An arginine stands out at this site on the molybdopterin synthase sulfur carrier subunit from bacteria: it projects from a helix, while the rest of the site lies on strands and loops. The binder is a nanobody, numbered sequentially along its chain and not by an antibody scheme. Every structure and change in binding described here is predicted, not measured.

Target: MLEVLAMLITVQIPSSLRAECGGSAQLEVSAENVQQALDELQRTQPQLYRNVCDETGSLRKHMNLFVNESLLNRRDGPQTELRSGDTLFIMTAVSGG

Starting nanobody: QVQLQESGGGLVQAGGSLRLSCAASGRTISDYSMGWFRQAPGKEREFVATVSVSGGSTVYADFVKGRFTLSRDNAKNMVYLQMNSLKPEDTAVYYCGASAFEEPIAIEGLYEYWGQGTQVTVSS

In silico complex, binder last:
């Protein structure tokens, strides 16, 4: 449990999507930026990934990502650097009107 | 779909107490972390308190300083905010929110459902 997992990122899964990843409320991925985190989800949790991103790899219109406290910009967000202990929140965008 | 309705607001003298209630309907709150936020005129909505799905972890904004106590009663589908030692600075509309994550959530943007708010006015 030591330094072998130094770049672990926690991915928080909203209740509406947990069925797509075996019921897990959170997952761990090794990633240095948001794009790598999404790539790892595509490999390991393909059904969850398809709900989050479309066939081109773009974030679906109804989905938002947060890194810790910050909502990610759809254009630049994938390059956002991640550090060990960061949290990536997957969230359905609220149609607030 | 969760509908939230706050109650218990009102006018109170500084140093007094109020207990806010948040009644949920449509679905049980047992799957949601729950929070209270407030918004004073001309200001943005700010975090007050939040509690995990299990009720085992509660986080308060620094300005609370032990004056408020958040609790949840899943059997009654209710959340409560006990507010003691109230100050004029606590004057605001108080909103109850529900978030689909298990952890206590202090970030407004991570809340999916909101109530309509209840006014708290603290006179000096």
């Amino acid at each position: 449990m030591l330094e072998v997992l130094a770049m672990l990122i926690t991915v928080q899964i909203p209740s509406s999507l947990r069925a797509e990843c075996g019921g897990s409320a959170q997952l761990e991925v090794s990633a240095e930026n948001v794009q790598q985190a999404l790539d790892e989800l595509q490999r390991t949790q393909p059904q969850l990934y398809r709900n989050v991103c479309d066939e081109t790899g773009s974030l679906r219109k109804h989905m938002n990502l947060f890194v810790n406290e910050s909502l990610l910009n759809r254009r630049d967000g994938p390059q956002t650097e991640l550090r060990s202990g960061d949290t990536l929140f997957i969230m359905t965008a609220v149609s607030g009107g | 779909q969760v509908q939230l309705q706050e109650s218990g607001g009102g006018l109170v003298q500084a140093g007094g107490s109020l207990r806010l209630s948040c009644a949920a309907s449509g679905r049980t709150i047992s799957d949601y972390s729950m929070g209270w936020f407030r918004q004073a005129p001309g200001k943005e909505r700010e975090f007050v308190a939040t509690v995990s799905v299990s009720g085992g972890s509660t986080v308060y904004a620094d300005f609370v300083k032990g004056r408020f106590t958040l609790s949840r009663d899943n059997a009654k589908n209710m959340v409560y905010l006990q507010m003691n030692s109230l100050k004029p600075e606590d004057t605001a509309v108080y909103y109850c929110g529900a978030s689909a994550f298990e952890e206590p959530i202090a970030i407004e943007g991570l809340y999916e459902y909101w109530g309509q708010g209840t006014q708290v006015t603290v006179s000096s």

The starting nanobody meets the target through its CDR3 loop. Each candidate is made from, and compared with, the best design so far, called the template.

## Candidate 1

Does V53A+G56S+I107F give better affinity than the starting template?

Prediction: Yes, better affinity. In CDR3, I107 touches only target E69, while F107 also reaches target F66, plausibly a favorable meeting of aromatic rings. CDR2 positions 53 and 56 make no lasting contact before or after. Credit cannot be assigned to any one mutation, and all three enter the template.

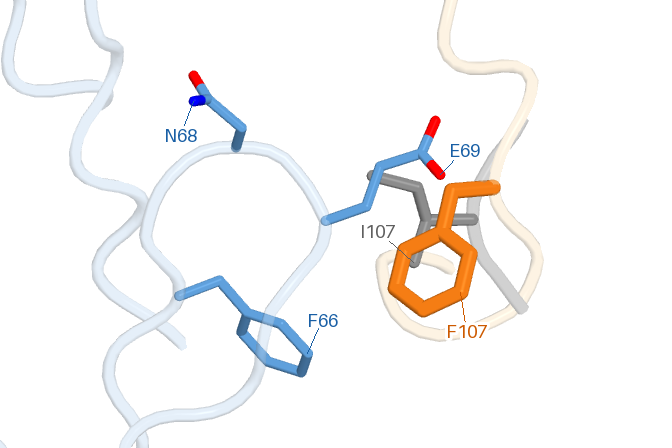
I107F beside target F66, N68 and E69, with the old side chain gray, the new one orange and target residues blue. Here and below, any dashes link polar atoms that lie close in one sampled model; a bond that most other predictions lack is treated as absent in the text.

## Candidate 2

Is E103I affinity-enhancing, affinity-reducing or neutral?

Prediction: Strongly affinity-enhancing. The CDR3 glutamate only grazes target Q12 and Q26, whereas isoleucine rests against Q12 and F89. A nonpolar side chain probably suits the ring of F89 better than a carboxylate, which is costly to remove from water. E103I joins the template.

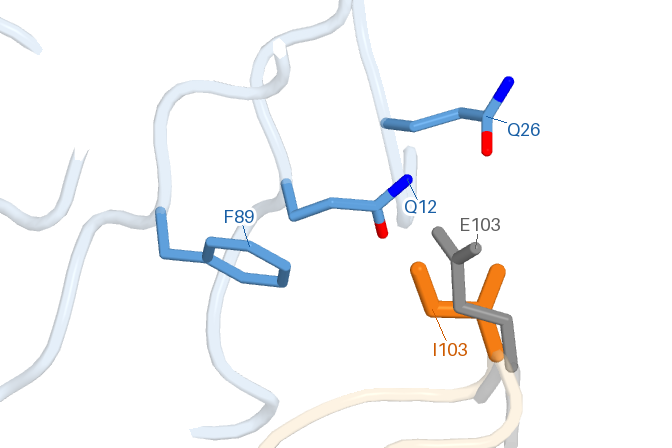
E103I with target Q12, Q26 and F89.

## Candidate 3

After A100S+I103V+L110I, does binding go down?

Prediction: Yes, it goes down sharply. In CDR3, S100 keeps alanine's contacts, but the shorter V103 loses target F89, and I110 trades target F66 for M91. Target R18 also loses its salt bridge and packing with binder E102 and a backbone hydrogen bond with binder D31. Any of these losses may contribute, and the template stays.

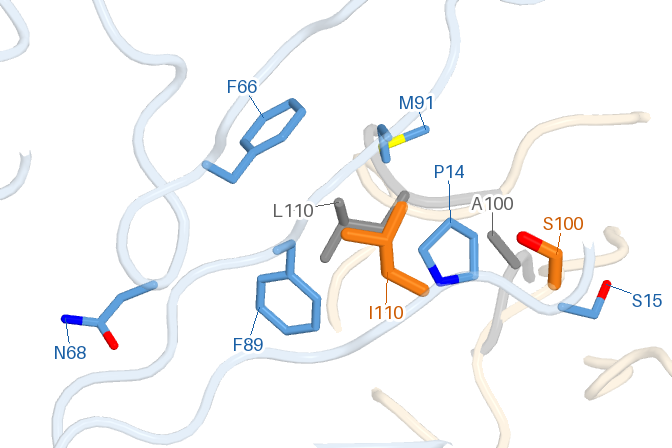
A100S and L110I with target P14, S15, F66, N68, F89 and M91.

## Candidate 4

Does I103F reduce binding to the target?

Prediction: Yes, it reduces it greatly. Phenylalanine still meets target Q12 and F89, but binder A100 loses its packing against target P14 and its backbone hydrogen bond to R18. The larger ring may fit only by shifting the loop. I103 remains.

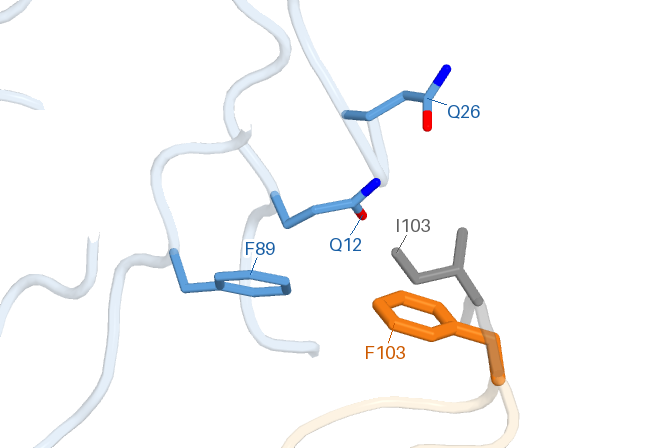
I103F with target Q12, Q26 and F89.

## Candidate 5

Would ordering F101Y+I103T+G109S give me a better binder?

Prediction: No, a much worse binder. In CDR3, Y101 keeps most of phenylalanine's contacts but exchanges packing against target I90 for a hydrogen bond to its backbone. S109 settles against target F66, while T103 loses target F89 and scarcely reaches Q12. Added polarity on a hydrophobic surface may be the cost, though no mutation is isolated. None is kept.

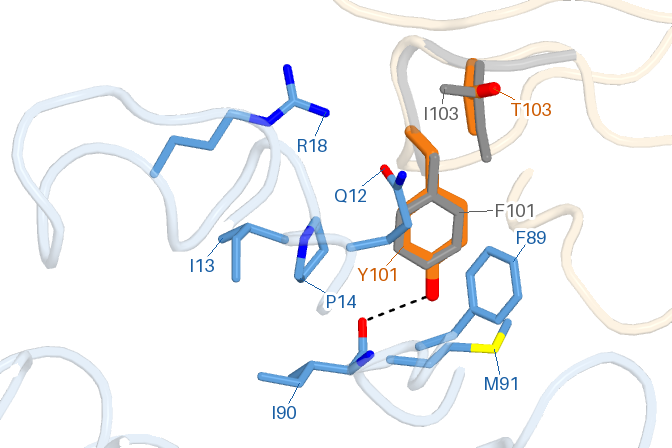
F101Y and I103T with target Q12, I13, P14, F89 and I90.

## Candidate 6

Does D31L give better affinity than the template has?

Prediction: No, about equal affinity. This CDR1 position loses its backbone hydrogen bond to target R18, which leucine merely brushes. Binder L110 gains contact with target M91, so the changes may offset each other, or both may be minor. D31 stays.

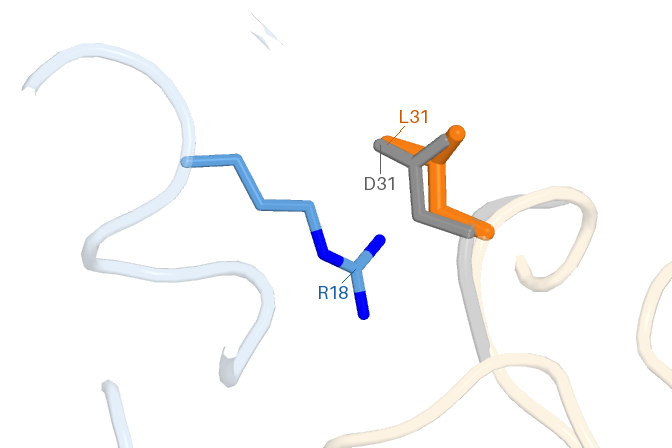
D31L with target R18.

## Candidate 7

Should F107P be classed as affinity-enhancing, affinity-reducing or neutral?

Prediction: Strongly affinity-reducing. F107 lies against target F66 and E69, and the variant cannot be placed reliably enough to describe new contacts. Proline removes the aromatic ring and constrains the CDR3 backbone, either of which could hurt. F107 is retained.

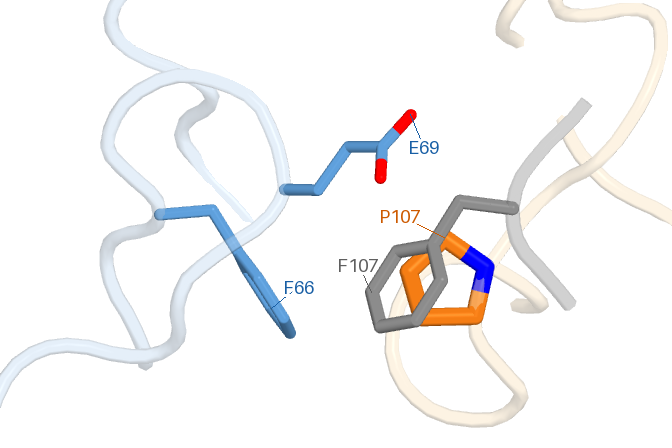
F107P with target F66 and E69.

## Candidate 8

Does binding drop after the E102Y mutation?

Prediction: Yes, it drops steeply. E102 in CDR3 forms a salt bridge with target R18 and lies against R18 and A25. How the variant would sit is uncertain, but tyrosine lacks the negative charge that pairs with arginine, a likely reason for the loss. The template keeps E102.

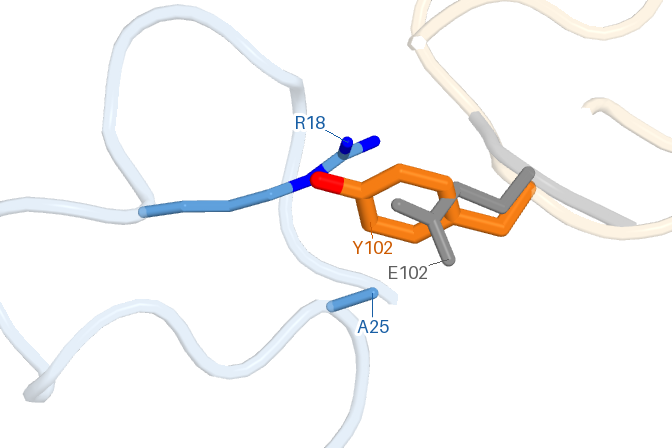
E102Y laid onto the template's pose, with target R18 and A25.

## Candidate 9

Does G109D+L110F+Y111L reduce binding?

Prediction: Yes, it reduces it greatly. In the template's CDR3, L110 covers target F66 and F89, G109 skims F66 and M91, and Y111 skims M91. The variant has no dependable bound structure. New charge and bulk near this hydrophobic patch might disrupt it, but the responsible mutation cannot be identified. All three are set aside.

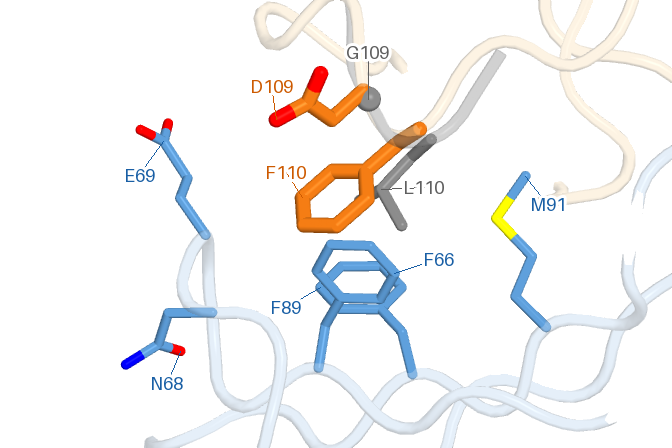
L110F and G109D laid onto the template's pose, with target F66, N68, E69, F89 and M91.

## Candidate 10

Would F101D give me a better binder than I have now?

Prediction: No, a far worse binder. F101 in CDR3 nestles among target Q12, I13, P14, F89 and I90. The variant's placement is unresolved, but a short, charged aspartate would presumably leave this largely nonpolar surface uncovered. F101 stays.

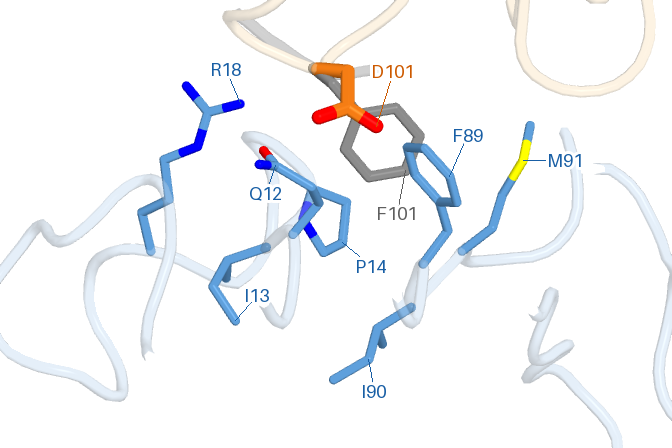
F101D laid onto the template's pose, with target Q12, I13, P14, F89 and I90.

## Candidate 11

Does I103P improve on the template's affinity?

Prediction: No, much poorer affinity. Isoleucine's contacts with target Q12 and F89 give way to a complex too uncertain to interpret. Proline has less reach and no backbone NH, so it may both weaken packing and distort CDR3. The template is unchanged.

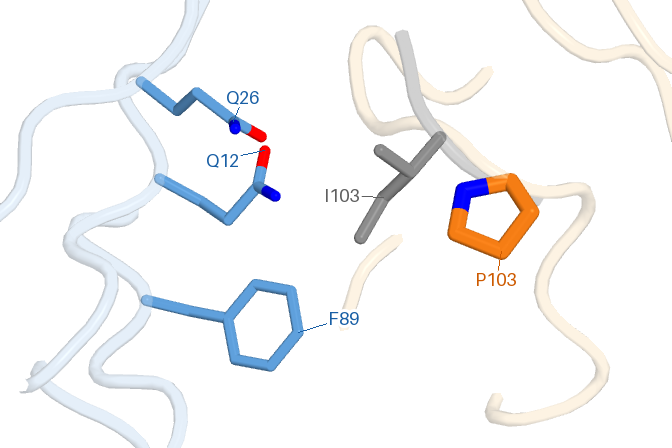
I103P with target Q12, Q26 and F89.

## Candidate 12

Is Y32L affinity-enhancing, affinity-reducing or neutral?

Prediction: Affinity-enhancing. Both side chains at this CDR1 position make only glancing contact with target S15. The gains appear nearby: binder R27 hydrogen-bonds to S15, and binder D31 forms a salt bridge with target R18. Leucine may act indirectly, by letting CDR1 settle differently. Y32L enters the template.

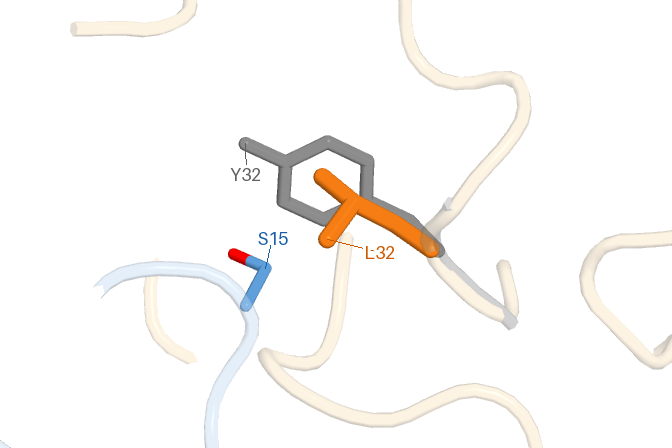
Y32L with target S15.

## Candidate 13

After D31N, does binding to the target go down?

Prediction: No, it stays about level. Asparagine keeps the backbone hydrogen bond to target R18 but, being uncharged, loses the salt bridge. That CDR1 charge pair therefore seems to add little, and probably does not explain the benefit of Y32L alone. D31 remains.

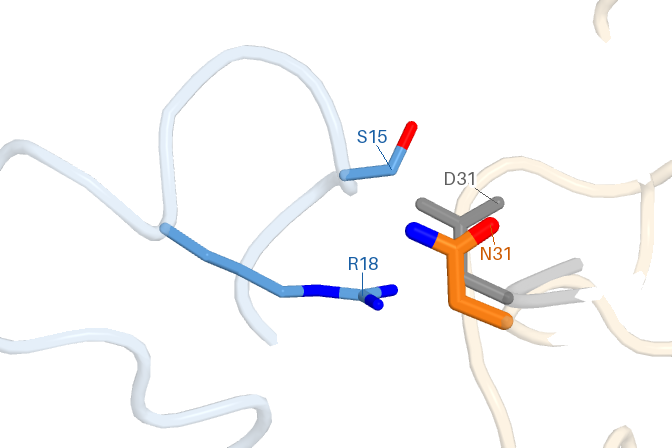
D31N with target S15 and R18.

## Candidate 14

Does F101L reduce binding to the target?

Prediction: Yes, it reduces it severely. F101 spans target Q12, I13, P14, F89 and I90, and no trustworthy arrangement emerges with leucine. Since leucine and aspartate both fare badly, this position appears to need the ring's size and flat shape as well as hydrophobicity. F101 is kept.

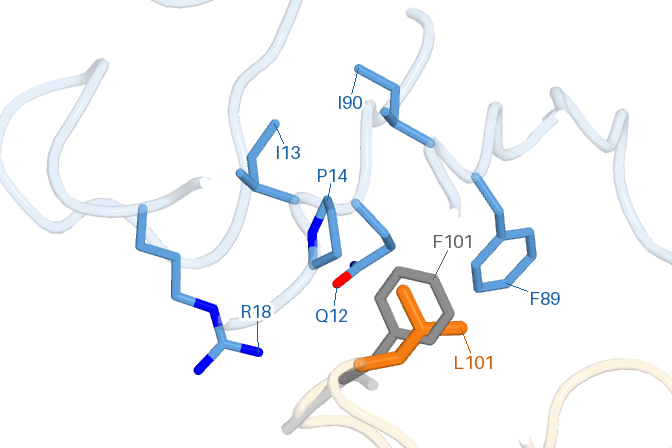
F101L laid onto the template's pose, with target Q12, I13, P14, F89 and I90.

## Candidate 15

Would ordering L32Y+I103T+F107I get me a better binder?

Prediction: No, a worse binder. T103 loses target F89, and I107 loses target F66. Y32 leans on target S15, but binder R27 and D31 lose their bonds to S15 and R18. New contacts from binder A100, F101 and L110 to target M91 apparently do not compensate. The blame cannot be divided among the mutations, and the template stands.

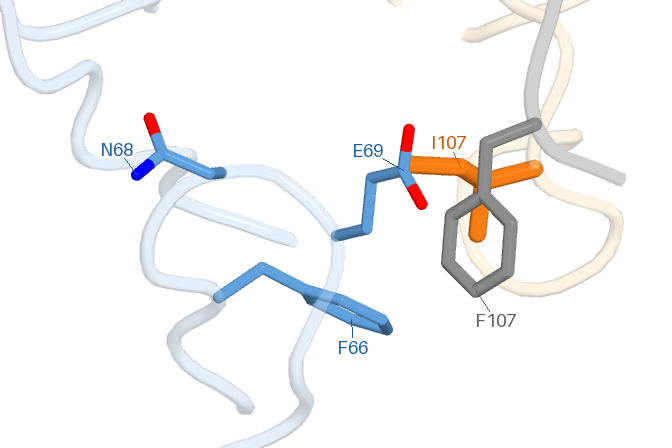
F107I with target F66, N68 and E69.

## Candidate 16

Does E102Q give better affinity than the template has?

Prediction: No, far poorer affinity. Glutamine loses glutamate's hold on target R18 and A25 and makes no stable contact, while binder D31 also loses its salt bridge to R18. Because glutamine is nearly the same size as glutamate, this result, with E102Y, points to the negative charge. E102 stays.

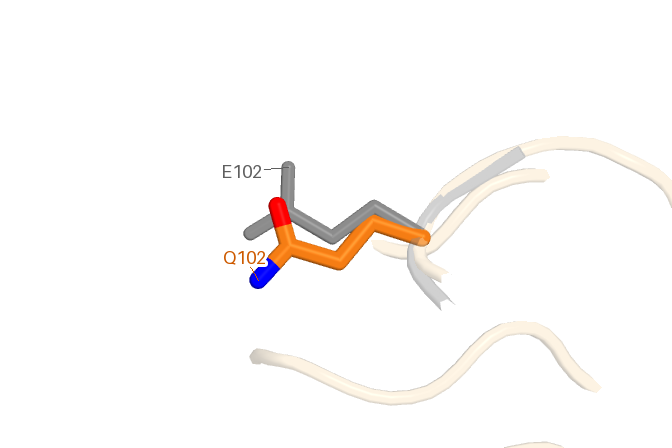
E102Q with the old binder laid onto the new pose, and no target residue close enough to draw.

## Candidate 17

Does L110F count as affinity-enhancing, affinity-reducing or neutral?

Prediction: Neutral. Phenylalanine covers target F66 and F89 as leucine does, suggesting room for either. Binder F101 trades target I90 for M91, and binder R27 loses its hydrogen bond to target S15. Although the template has since changed, L110F alone now seems an unlikely cause of candidate 9's loss. L110 remains.

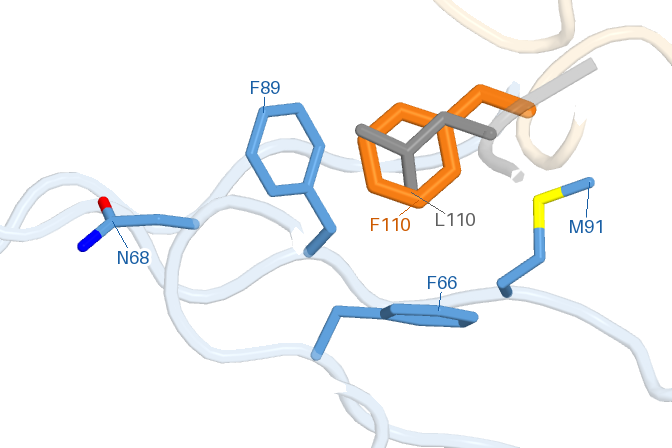
L110F with target F66, N68, F89 and M91.

## Candidate 18

Does binding fall after the L32Q mutation?

Prediction: No, it stays about level. Glutamine sits more closely against target S15, while binder R27 loses its hydrogen bond there. A polar side chain does as well as leucine, so the earlier gain may owe more to removing tyrosine's ring than to hydrophobicity. L32 is retained.

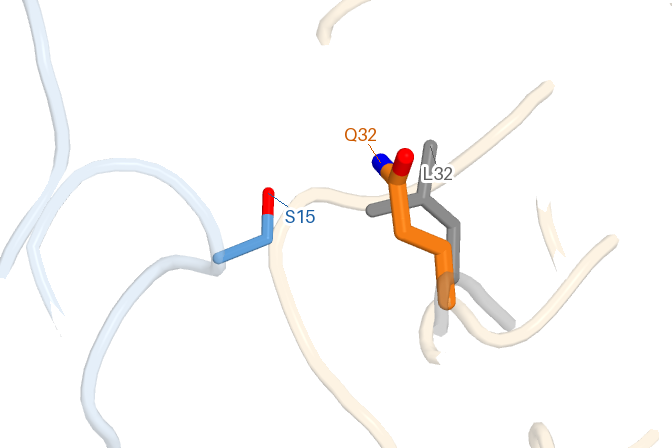
L32Q with target S15.

## Candidate 19

Does E112L reduce binding to the target?

Prediction: Yes, it reduces it. E112, late in CDR3, lies along target M91 and V94 and hydrogen-bonds to T92. Leucine keeps only the M91 contact, and binder R27 loses its bond to target S15. Glutamate's reach and polar tip probably suit this part of the site, and E112 stays.

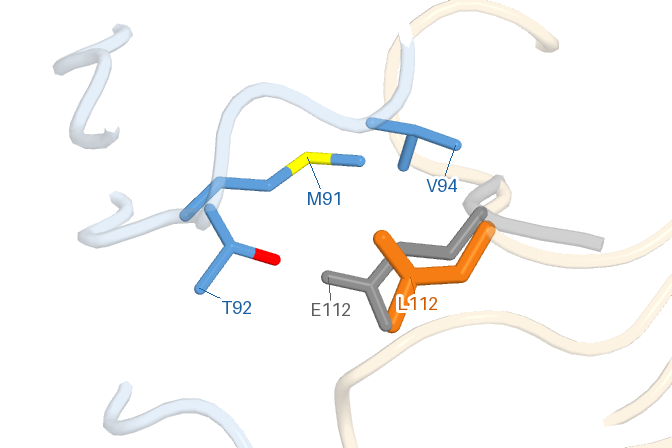
E112L with target M91, T92 and V94.

## Which design comes out best?

Candidate 12 does, with far better predicted binding than the starting nanobody. It carries Y32L+V53A+G56S+E103I+I107F, and its interface is modelled with confidence.

Final nanobody: QVQLQESGGGLVQAGGSLRLSCAASGRTISDLSMGWFRQAPGKEREFVATVSASGSSTVYADFVKGRFTLSRDNAKNMVYLQMNSLKPEDTAVYYCGASAFEIPIAFEGLYEYWGQGTQVTVSS

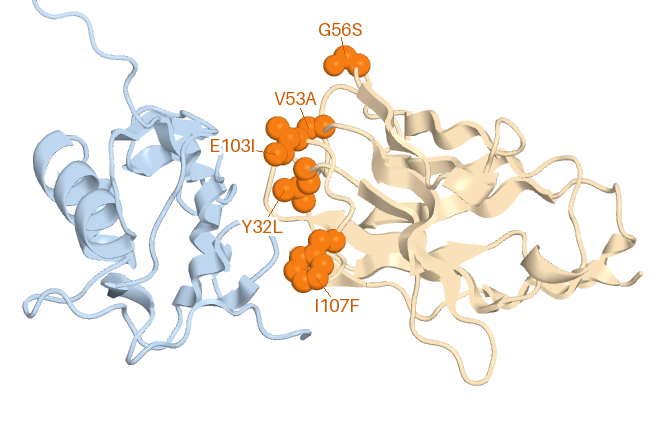
The whole final complex, with the target pale blue, the binder pale orange and side chains that differ from the start as orange spheres.

## What does this target want from a binder?

The predictions favor a CDR3 that covers the hydrophobic strand surface around target F66 and F89 while offering a negative charge to target R18. On the binder, that means phenylalanine at 101, glutamate at 102 and isoleucine at 103, where fit seems to matter more than bulk. Beside them, A100 makes backbone hydrogen bonds with target S15 and R18, and I105 rests on target F89.

Further along the loop, the predictions favor phenylalanine at 107 against target F66 and E69, either leucine or phenylalanine at 110, and glutamate at 112 to reach target T92. CDR1 is more forgiving: position 31 accepts aspartate, asparagine or leucine, and position 32 favors leucine over tyrosine, with glutamine about equal to leucine.

The changes predicted to weaken binding, and so to avoid, are removing the ring at 101, removing the charge at 102, placing glutamate or phenylalanine at 103, putting proline at 103 or 107, and swapping glutamate for leucine at 112.